A serine on a helix, with several arginines around it, marks the site considered here on an HTH marR-type domain-containing protein from Actinomycetota. The binder is a nanobody, and residues are numbered sequentially along each chain, not by an antibody scheme. All structures and binding outcomes are computed predictions, and none comes from an experiment.

Target, possibly a single domain of the protein: MNDTDVVTAWRQLLAQHATIVCALERELHDKHDLGVSEFEVLDRMAEGVCRSPGGGFRVQELAECVHLSQSALSRLIARLEKDGLVVRSLCEDDRRGVYVSLTPKGRDAHAEAQPTHRAVLGKHL

Starting nanobody: EVQLVESGGGVVQPGGSLRLSCAASGFTISNAALYWYRQAAGIERELIARIDEEDIAEYVDSVKGRFTISRDNSENTMYLQMNSLRAEDTGLYYCAAEEYLEGGNNINYYWGQGTLVTVSS

The two are predicted to dock like this:
């Protein structure tokens, strides 16, 4: 693939991503009062990938999974915690550590929004 | 070597006030988000207040209008002013910090040991 073809492919990827994110923001906000990033965090936590052996998620590990800076993710987590969707807790295996996990309300919010998220993705991918 | 030390807890009657302090050592609080949590007996620890590195404060509904979080970077200390205290405010109060490093690419977490607040008639 030459340089022109690589740049064209990159711009097409950016355009597709922007279209999908715009649709997700609209549908998740209108139907579930959630932003795309908020849902993506809930979705990754519900999936359990990147969970530490102690049963929760450190902000560092979760940030890598959702492709956010740690400070951006920390602020997003604080909003979710304020709304009662996640909670910070101590891990048995790391007495100095702070972990984030879903509350029952957070699991319910995720379950209600997931079909909307998957439907939007199915239309565009 | 990093410590967060809470103080100012005690016994107070309903309607009373207390001011909690959280003194930090081993790091500077200027680039940290700072938190107060409380834990009543038999209940999970709950967030009650947060102040970010730009001094934007947020509260859960149960304490909004009654509690004020603040920080003094020159004293490396944060505070929680608690007014109009109620019996349900009884619990162990913890301060916590998220220290941002490398422009937010790395975060250290620190927890205090807690200070007891008892609101009894």
């Amino acid at each position: 693939m030459n340089d022109t073809d690589v740049v064209t492919a990159w711009r097409q990827l950016l355009a597709q991503h922007a279209t999908i994110v715009c649709a997700l923001e609209r549908e998740l906000h209108d139907k579930h009062d959630l932003g795309v990033s908020e849902f993506e965090v809930l979705d990754r936590m519900a999936e359990g990938v990147c969970r530490s052996p102690g049963g929760g998620f450190r902000v560092q590990e979760l940030a890598e999974c959702v492709h956010l800076s740690q400070s951006a993710l920390s602020r997003l987590i604080a909003r979710l915690e304020k709304d009662g969707l996640v909670v910070r807790s101590l891990c048995e295996d790391d007495r100095r550590g702070v972990y984030v996990s879903l509350t029952p309300k957070g699991r319910d919010a995720h379950a209600e929004a997931q079909p909307t998220h998957r439907a939007v993705l199915g239309k565009h991918l | 070597e990093v410590q967060l030390v809470e103080s100012g807890g005690g016994v107070v009657q309903p309607g009373g006030s207390l001011r909690l302090s959280c003194a930090a050592s081993g790091f500077t609080i200027s680039n940290a988000a700072l938190y107060w949590y409380r834990q009543a007996a038999g209940i999970e620890r709950e967030l009650i207040a947060r102040i970010d590195e730009e001094d934007i404060a947020e509260y859960v509904d149960s304490v909004k209008g009654r509690f004020t979080i603040s920080r003094d970077n020159s004293e490396n200390t944060m505070y929680l002013q608690m007014n109009s205290l109620r019996a349900e405010d009884t619990g162990l109060y913890y301060c916590a910090a998220e220290e941002y490093l490398e422009g937010g690419n790395n975060i250290n977490y620190y927890w205090g040991q807690g200070t007891l607040v008892t609101v009894s008639s």

## Candidate 1: Y109W

Y109W enlarges an aromatic residue in CDR3, whose contacts are unknown because the starting design cannot be placed reliably on the target. The substitution is predicted to strengthen binding, and the candidate becomes the current lead. W109 rests against target R88 and V98, where its broad indole ring probably suits both the flat guanidinium group and the nonpolar valine.

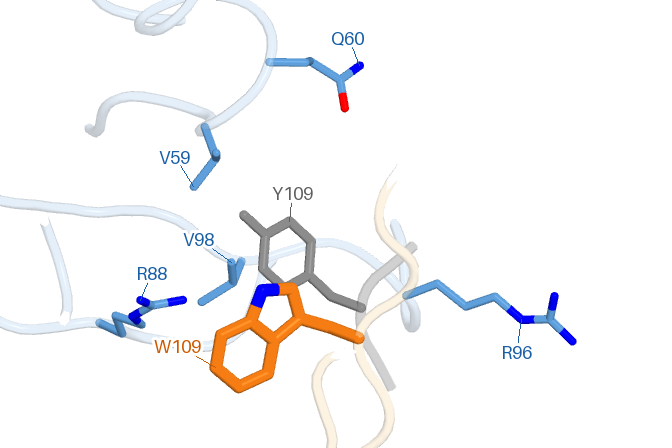
Y109W near target R88, R96 and V98, with the old side chain in gray, the new one in orange and target residues in blue. Only one of the repeated predictions is pictured each time, with dashes for its possible hydrogen bonds; the text counts only contacts that most of the models share.

## Candidate 2: W109I

W109I puts a branched aliphatic side chain in place of the ring lying against target R88 and V98. This is expected to hurt, so W109 stays. The complex no longer has a well-defined arrangement, which suggests that hydrophobic character alone cannot replace a large, flat surface here.

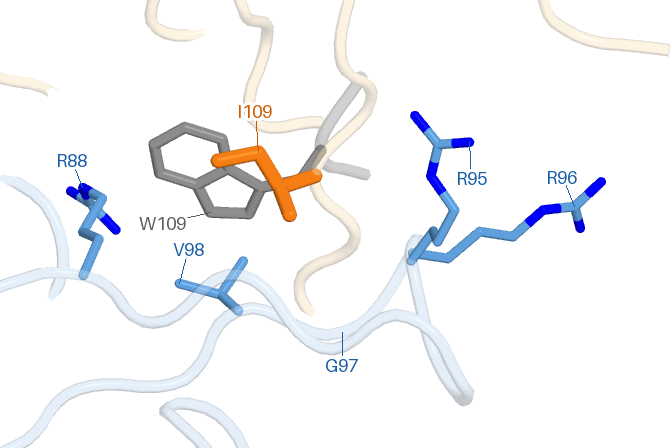
W109I beside target R88, R96 and V98.

## Candidate 3: R50M+G104Y

R50M+G104Y alters a CDR2 arginine resting on target A78 and a CDR3 glycine that grazes target Q70 and S71. Together they are predicted to weaken binding greatly, and neither is kept. No reliable binding mode emerges. Losing the arginine's polar tip or crowding a flexible loop position could each be responsible.

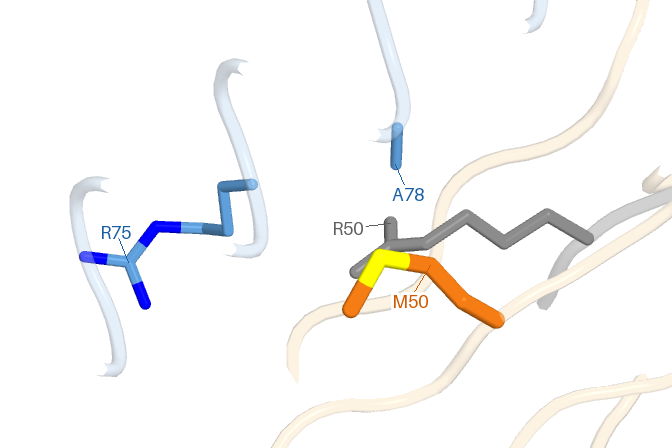
R50M with target R75 and A78.

## Candidate 4: Y100F+Y110N

In CDR3, Y100F+Y110N replaces tyrosines that lie against target S71 and R96, respectively. Predicted binding is essentially unchanged, and the current lead is retained. F100 meets target S71 and S74, while N110 makes no lasting contact. The hydroxyl at 100 and the ring at 110 both appear dispensable, although a gain and a loss might be cancelling.

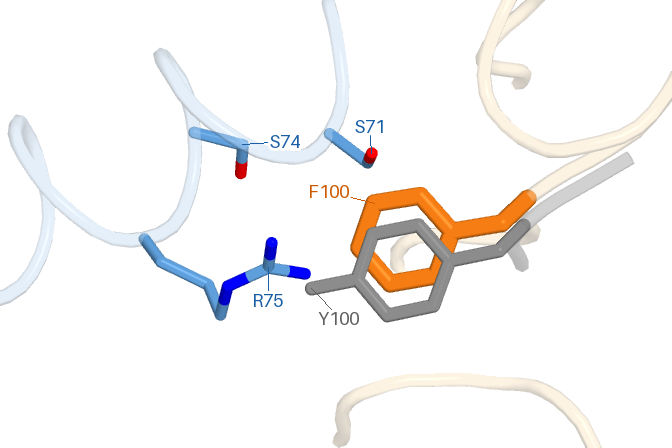
Y100F next to target S71, S74 and R75.

## Candidate 5: E98Q

E98Q neutralizes a CDR3 glutamate that forms a hydrogen bond with target S74 and a salt bridge with target R88. It is expected to hurt badly and is discarded. The nanobody loses its defined placement. Because glutamine keeps nearly the same shape and can still hydrogen bond, the negative charge is probably what this arginine-rich surface calls for.

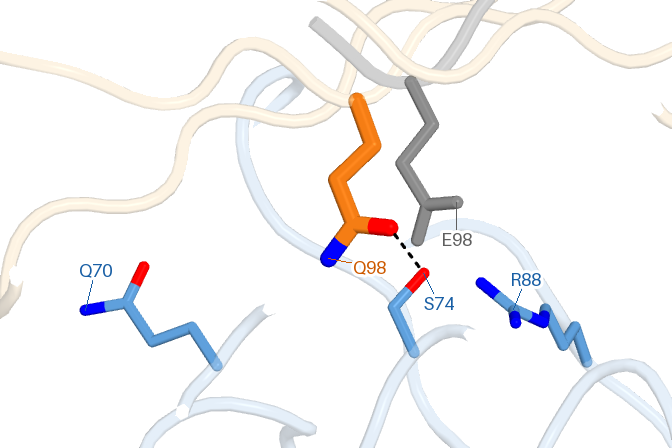
E98Q among target Q70, S74 and R88.

## Candidate 6: Y35L+I107Q

Y35L+I107Q changes a CDR1 tyrosine in light contact with target S74, A78 and R88, along with a CDR3 isoleucine lying against target Q70. The pair is predicted to weaken binding and is not adopted. With no dependable structure for the complex, the contacts cannot show which substitution is responsible.

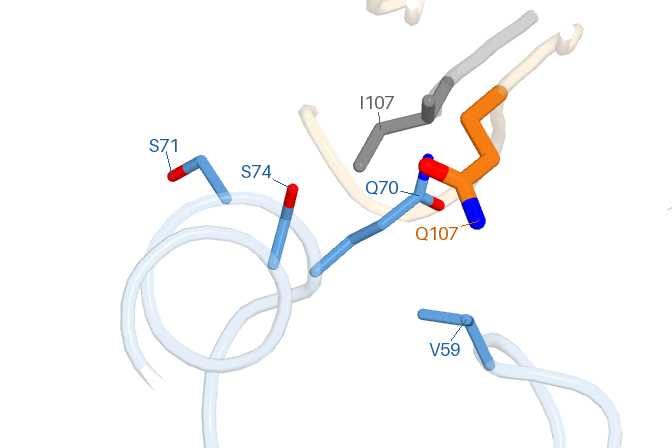
I107Q near target Q70, S71 and S74.

## Candidate 7: I107S

I107S exchanges the same isoleucine, beside target Q70, for a small polar residue. The change is expected to help and joins Y109W in the current lead. S107 only brushes target Q70 and R96, but binder R50 gains a hydrogen bond to target S74, and binder Y100 now leans on that serine too. Less bulk at 107 may let the surrounding residues settle closer to the helix.

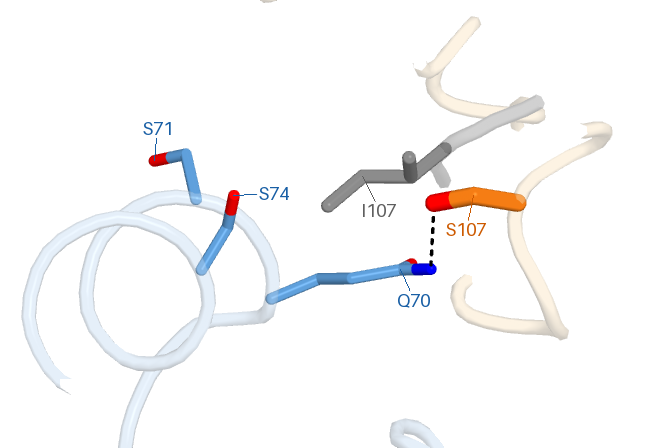
I107S with target Q70, S71 and S74.

## Candidate 8: E58L

E58L makes a CDR2 position nonpolar where glutamate just reaches target R79. Binding is predicted to weaken sharply, and the current lead keeps E58. The candidate cannot be positioned with confidence. An acid near a basic patch may help orient this version of the nanobody, but so slight a contact does not explain so large a loss.

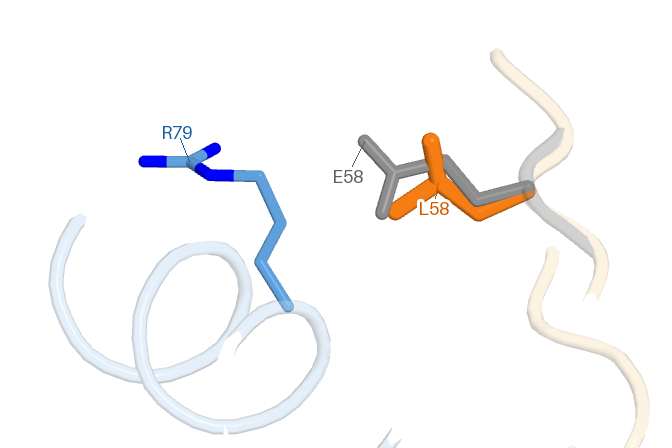
E58L laid onto the earlier design's pose, beside target R79.

## Candidate 9: R50Q

R50Q shortens and neutralizes the arginine that hydrogen bonds to target S74 and lies along target R75 and A78. This is expected to hurt considerably, so R50 remains. Q50 merely skims target A78 and R88, and target S74 also loses its hydrogen bond from binder Y35 and its contact with binder Y100. Arginine's reach and hydrogen-bonding tip seem to organize the group around that serine, despite the positive charges nearby.

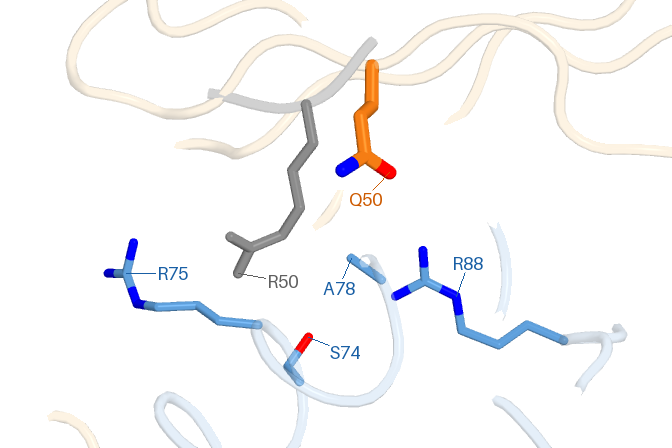
R50Q among target S74, R75, A78 and R88.

## Candidate 10: Y100D+W109L

Y100D+W109L removes aromatic rings from CDR3. Y100 covers target S71 and S74, while W109 sits on target R88 and V98 and shares a backbone hydrogen bond with target R96. The combination is predicted to weaken binding severely and is dropped. No clear binding mode remains. Leucine may fall short at 109 as isoleucine does, though the contribution of D100 cannot be separated.

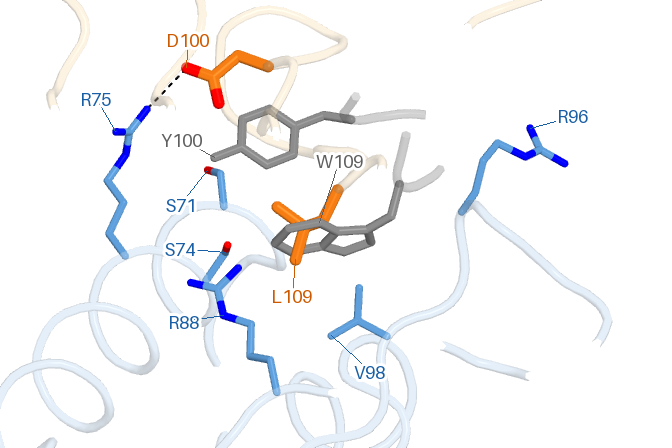
Y100D+W109L with target S71, S74, R88, R96 and V98.

## Candidate 11: R50S+N106V

R50S+N106V trims the arginine contacting target S74, R75 and A78 and replaces a CDR3 asparagine resting on target Q60. The pair is expected to hurt, leaving the current lead in place. S50 has no persistent partner, and V106 only grazes target Q70. Binder E53 gains a salt bridge with target R75, but binder Y35 and Y100 lose their hold on target S74. The same losses occur with R50Q, which points to the missing arginine as a likely contributor.

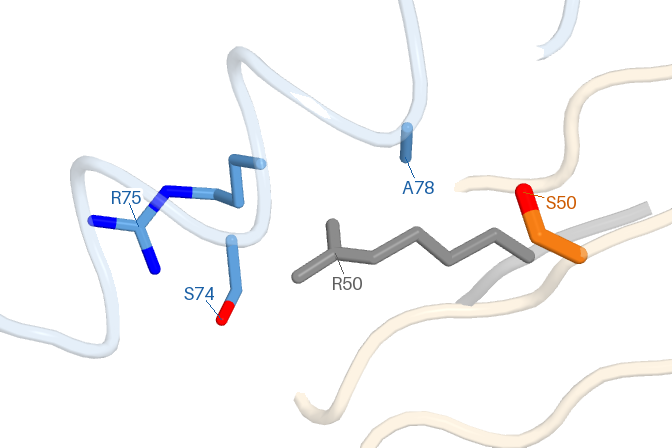
R50S facing target S74, R75 and A78.

## Candidate 12: R50I+D52S

Within CDR2, R50I+D52S replaces the arginine bonded to target S74 and an aspartate in marginal contact with target R75. These substitutions are predicted to weaken binding markedly and are set aside. The nanobody's placement becomes uncertain. Isoleucine's side chain cannot supply the hydrogen bond, and removing an acid near target R75 may add to the cost.

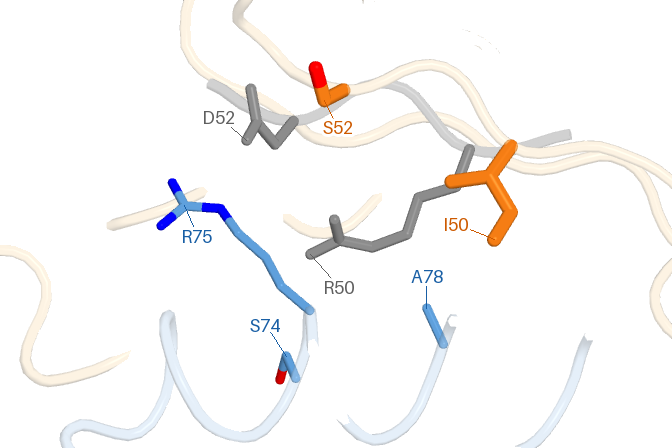
R50I+D52S near target S74, R75 and A78.

## Candidate 13: Y100L

Y100L swaps the ring over target S71 and S74 for an aliphatic side chain. It is expected neither to help nor to hurt appreciably, and Y100 is kept. L100 still contacts target S71, and binder E53 gains a hydrogen bond to that residue. Together with the candidate carrying F100, this suggests that the position accepts various bulky, largely nonpolar side chains.

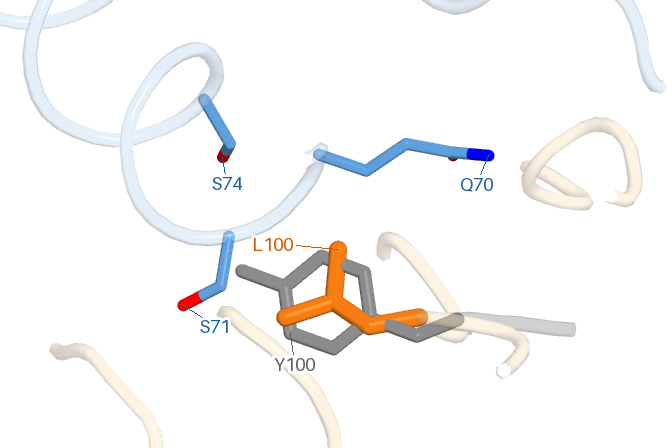
Y100L beside target Q70, S71 and S74.

## Candidate 14: A57T+N106D

A57T+N106D alters a CDR2 alanine with no consistent target contact and the CDR3 asparagine lying on target Q60. Binding is predicted to strengthen, and both substitutions enter the current lead. T57 still has no regular partner, D106 forms a hydrogen bond involving the backbone with target Q70, and binder E53 gains one to target S71. Extra negative charge may suit the basic site, but an indirect effect of T57 on CDR2 is also possible.

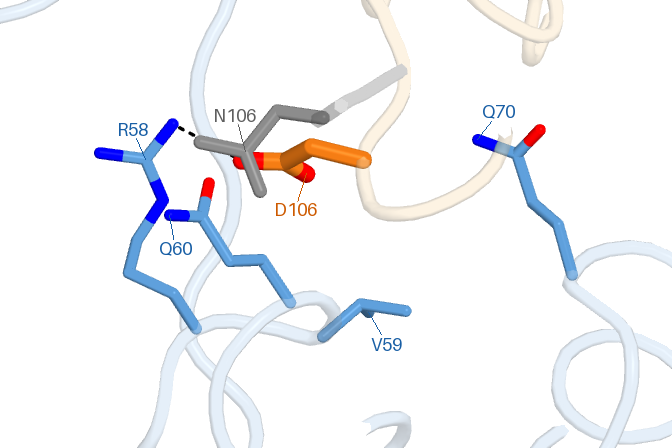
N106D with target R58, Q60 and Q70.

## Candidate 15: Y59H

Y59H places a smaller ring at a CDR2 position that only brushes target K82. Predicted binding stays about level, and the substitution is not carried forward. H59 touches that lysine just as lightly, as might be expected at the edge of an interface.

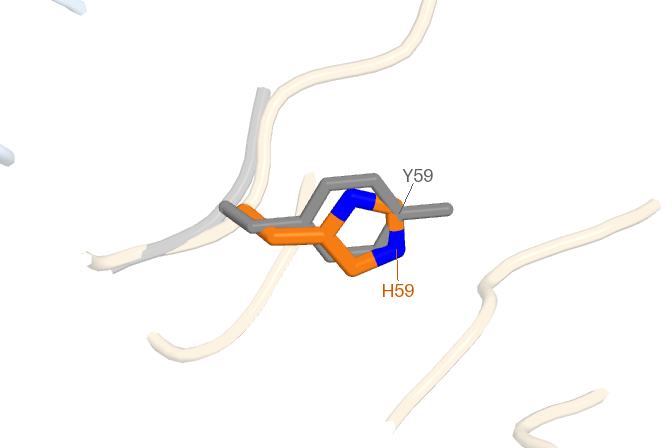
Y59H, with no target residue close enough to be drawn.

## Candidate 16: E58L

E58L is now made in a lead containing T57 and D106, where the glutamate lightly touches target R79 and K82. Here it is expected to help, and it is adopted. L58 lies against target A78, R79 and K82, and binder D61 gains a salt bridge with K82. Leucine plausibly fits the alanine and the aliphatic stems of the basic residues. Only A57T+N106D distinguishes this from candidate 8, so that pair may steady the complex, or replace the lost negative charge, enough for leucine to be useful.

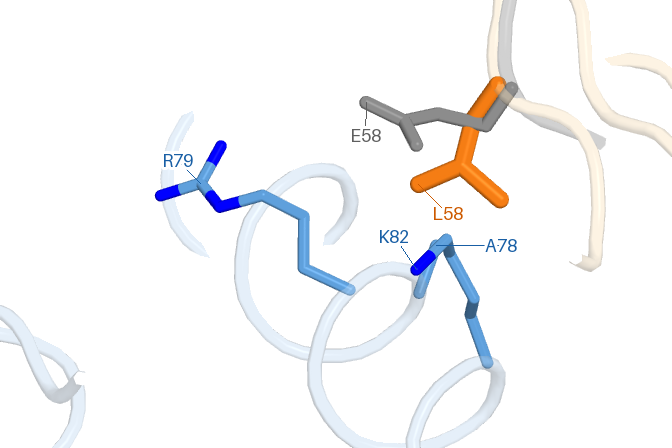
E58L among target A78, R79 and K82.

## The resulting design

The best design overall is candidate 16, which carries A57T+E58L+N106D+I107S+Y109W. It is predicted to bind far better than the starting nanobody, with moderate confidence in the modelled interface.

Final nanobody: EVQLVESGGGVVQPGGSLRLSCAASGFTISNAALYWYRQAAGIERELIARIDEEDITLYVDSVKGRFTISRDNSENTMYLQMNSLRAEDTGLYYCAAEEYLEGGNDSNWYWGQGTLVTVSS

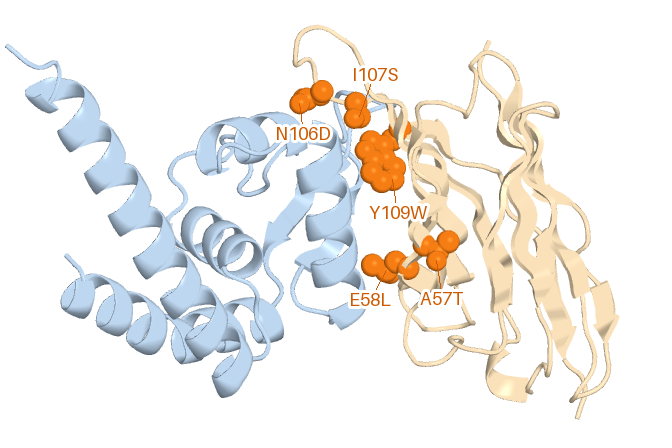
The whole final complex, with the target in pale blue, the binder in pale orange and side chains that differ from the start as orange spheres.

## What the target wants from a binder

The predictions favor a binder that surrounds target S74 with hydrogen-bonding partners, supplied in the final model by Y35, R50, E98 and Y100. Single substitutions support a long arginine at 50 and a negative charge at 98, whereas 100 tolerates leucine. On the target's strands, R88 and V98 favor tryptophan at binder position 109 over tyrosine or isoleucine. Near target Q70, a small serine at 107 is preferred to isoleucine.

Around this core, acids complement the basic surface: binder D52 and E54 pair with target R75, and binder D61 with target K82, although none is tested alone. Leucine at 58 adds nonpolar contact, but is favored only with T57 and D106 present. The predictions argue against replacing R50, neutralizing E98, shrinking W109, or assuming that a substitution's effect carries over from one background to another.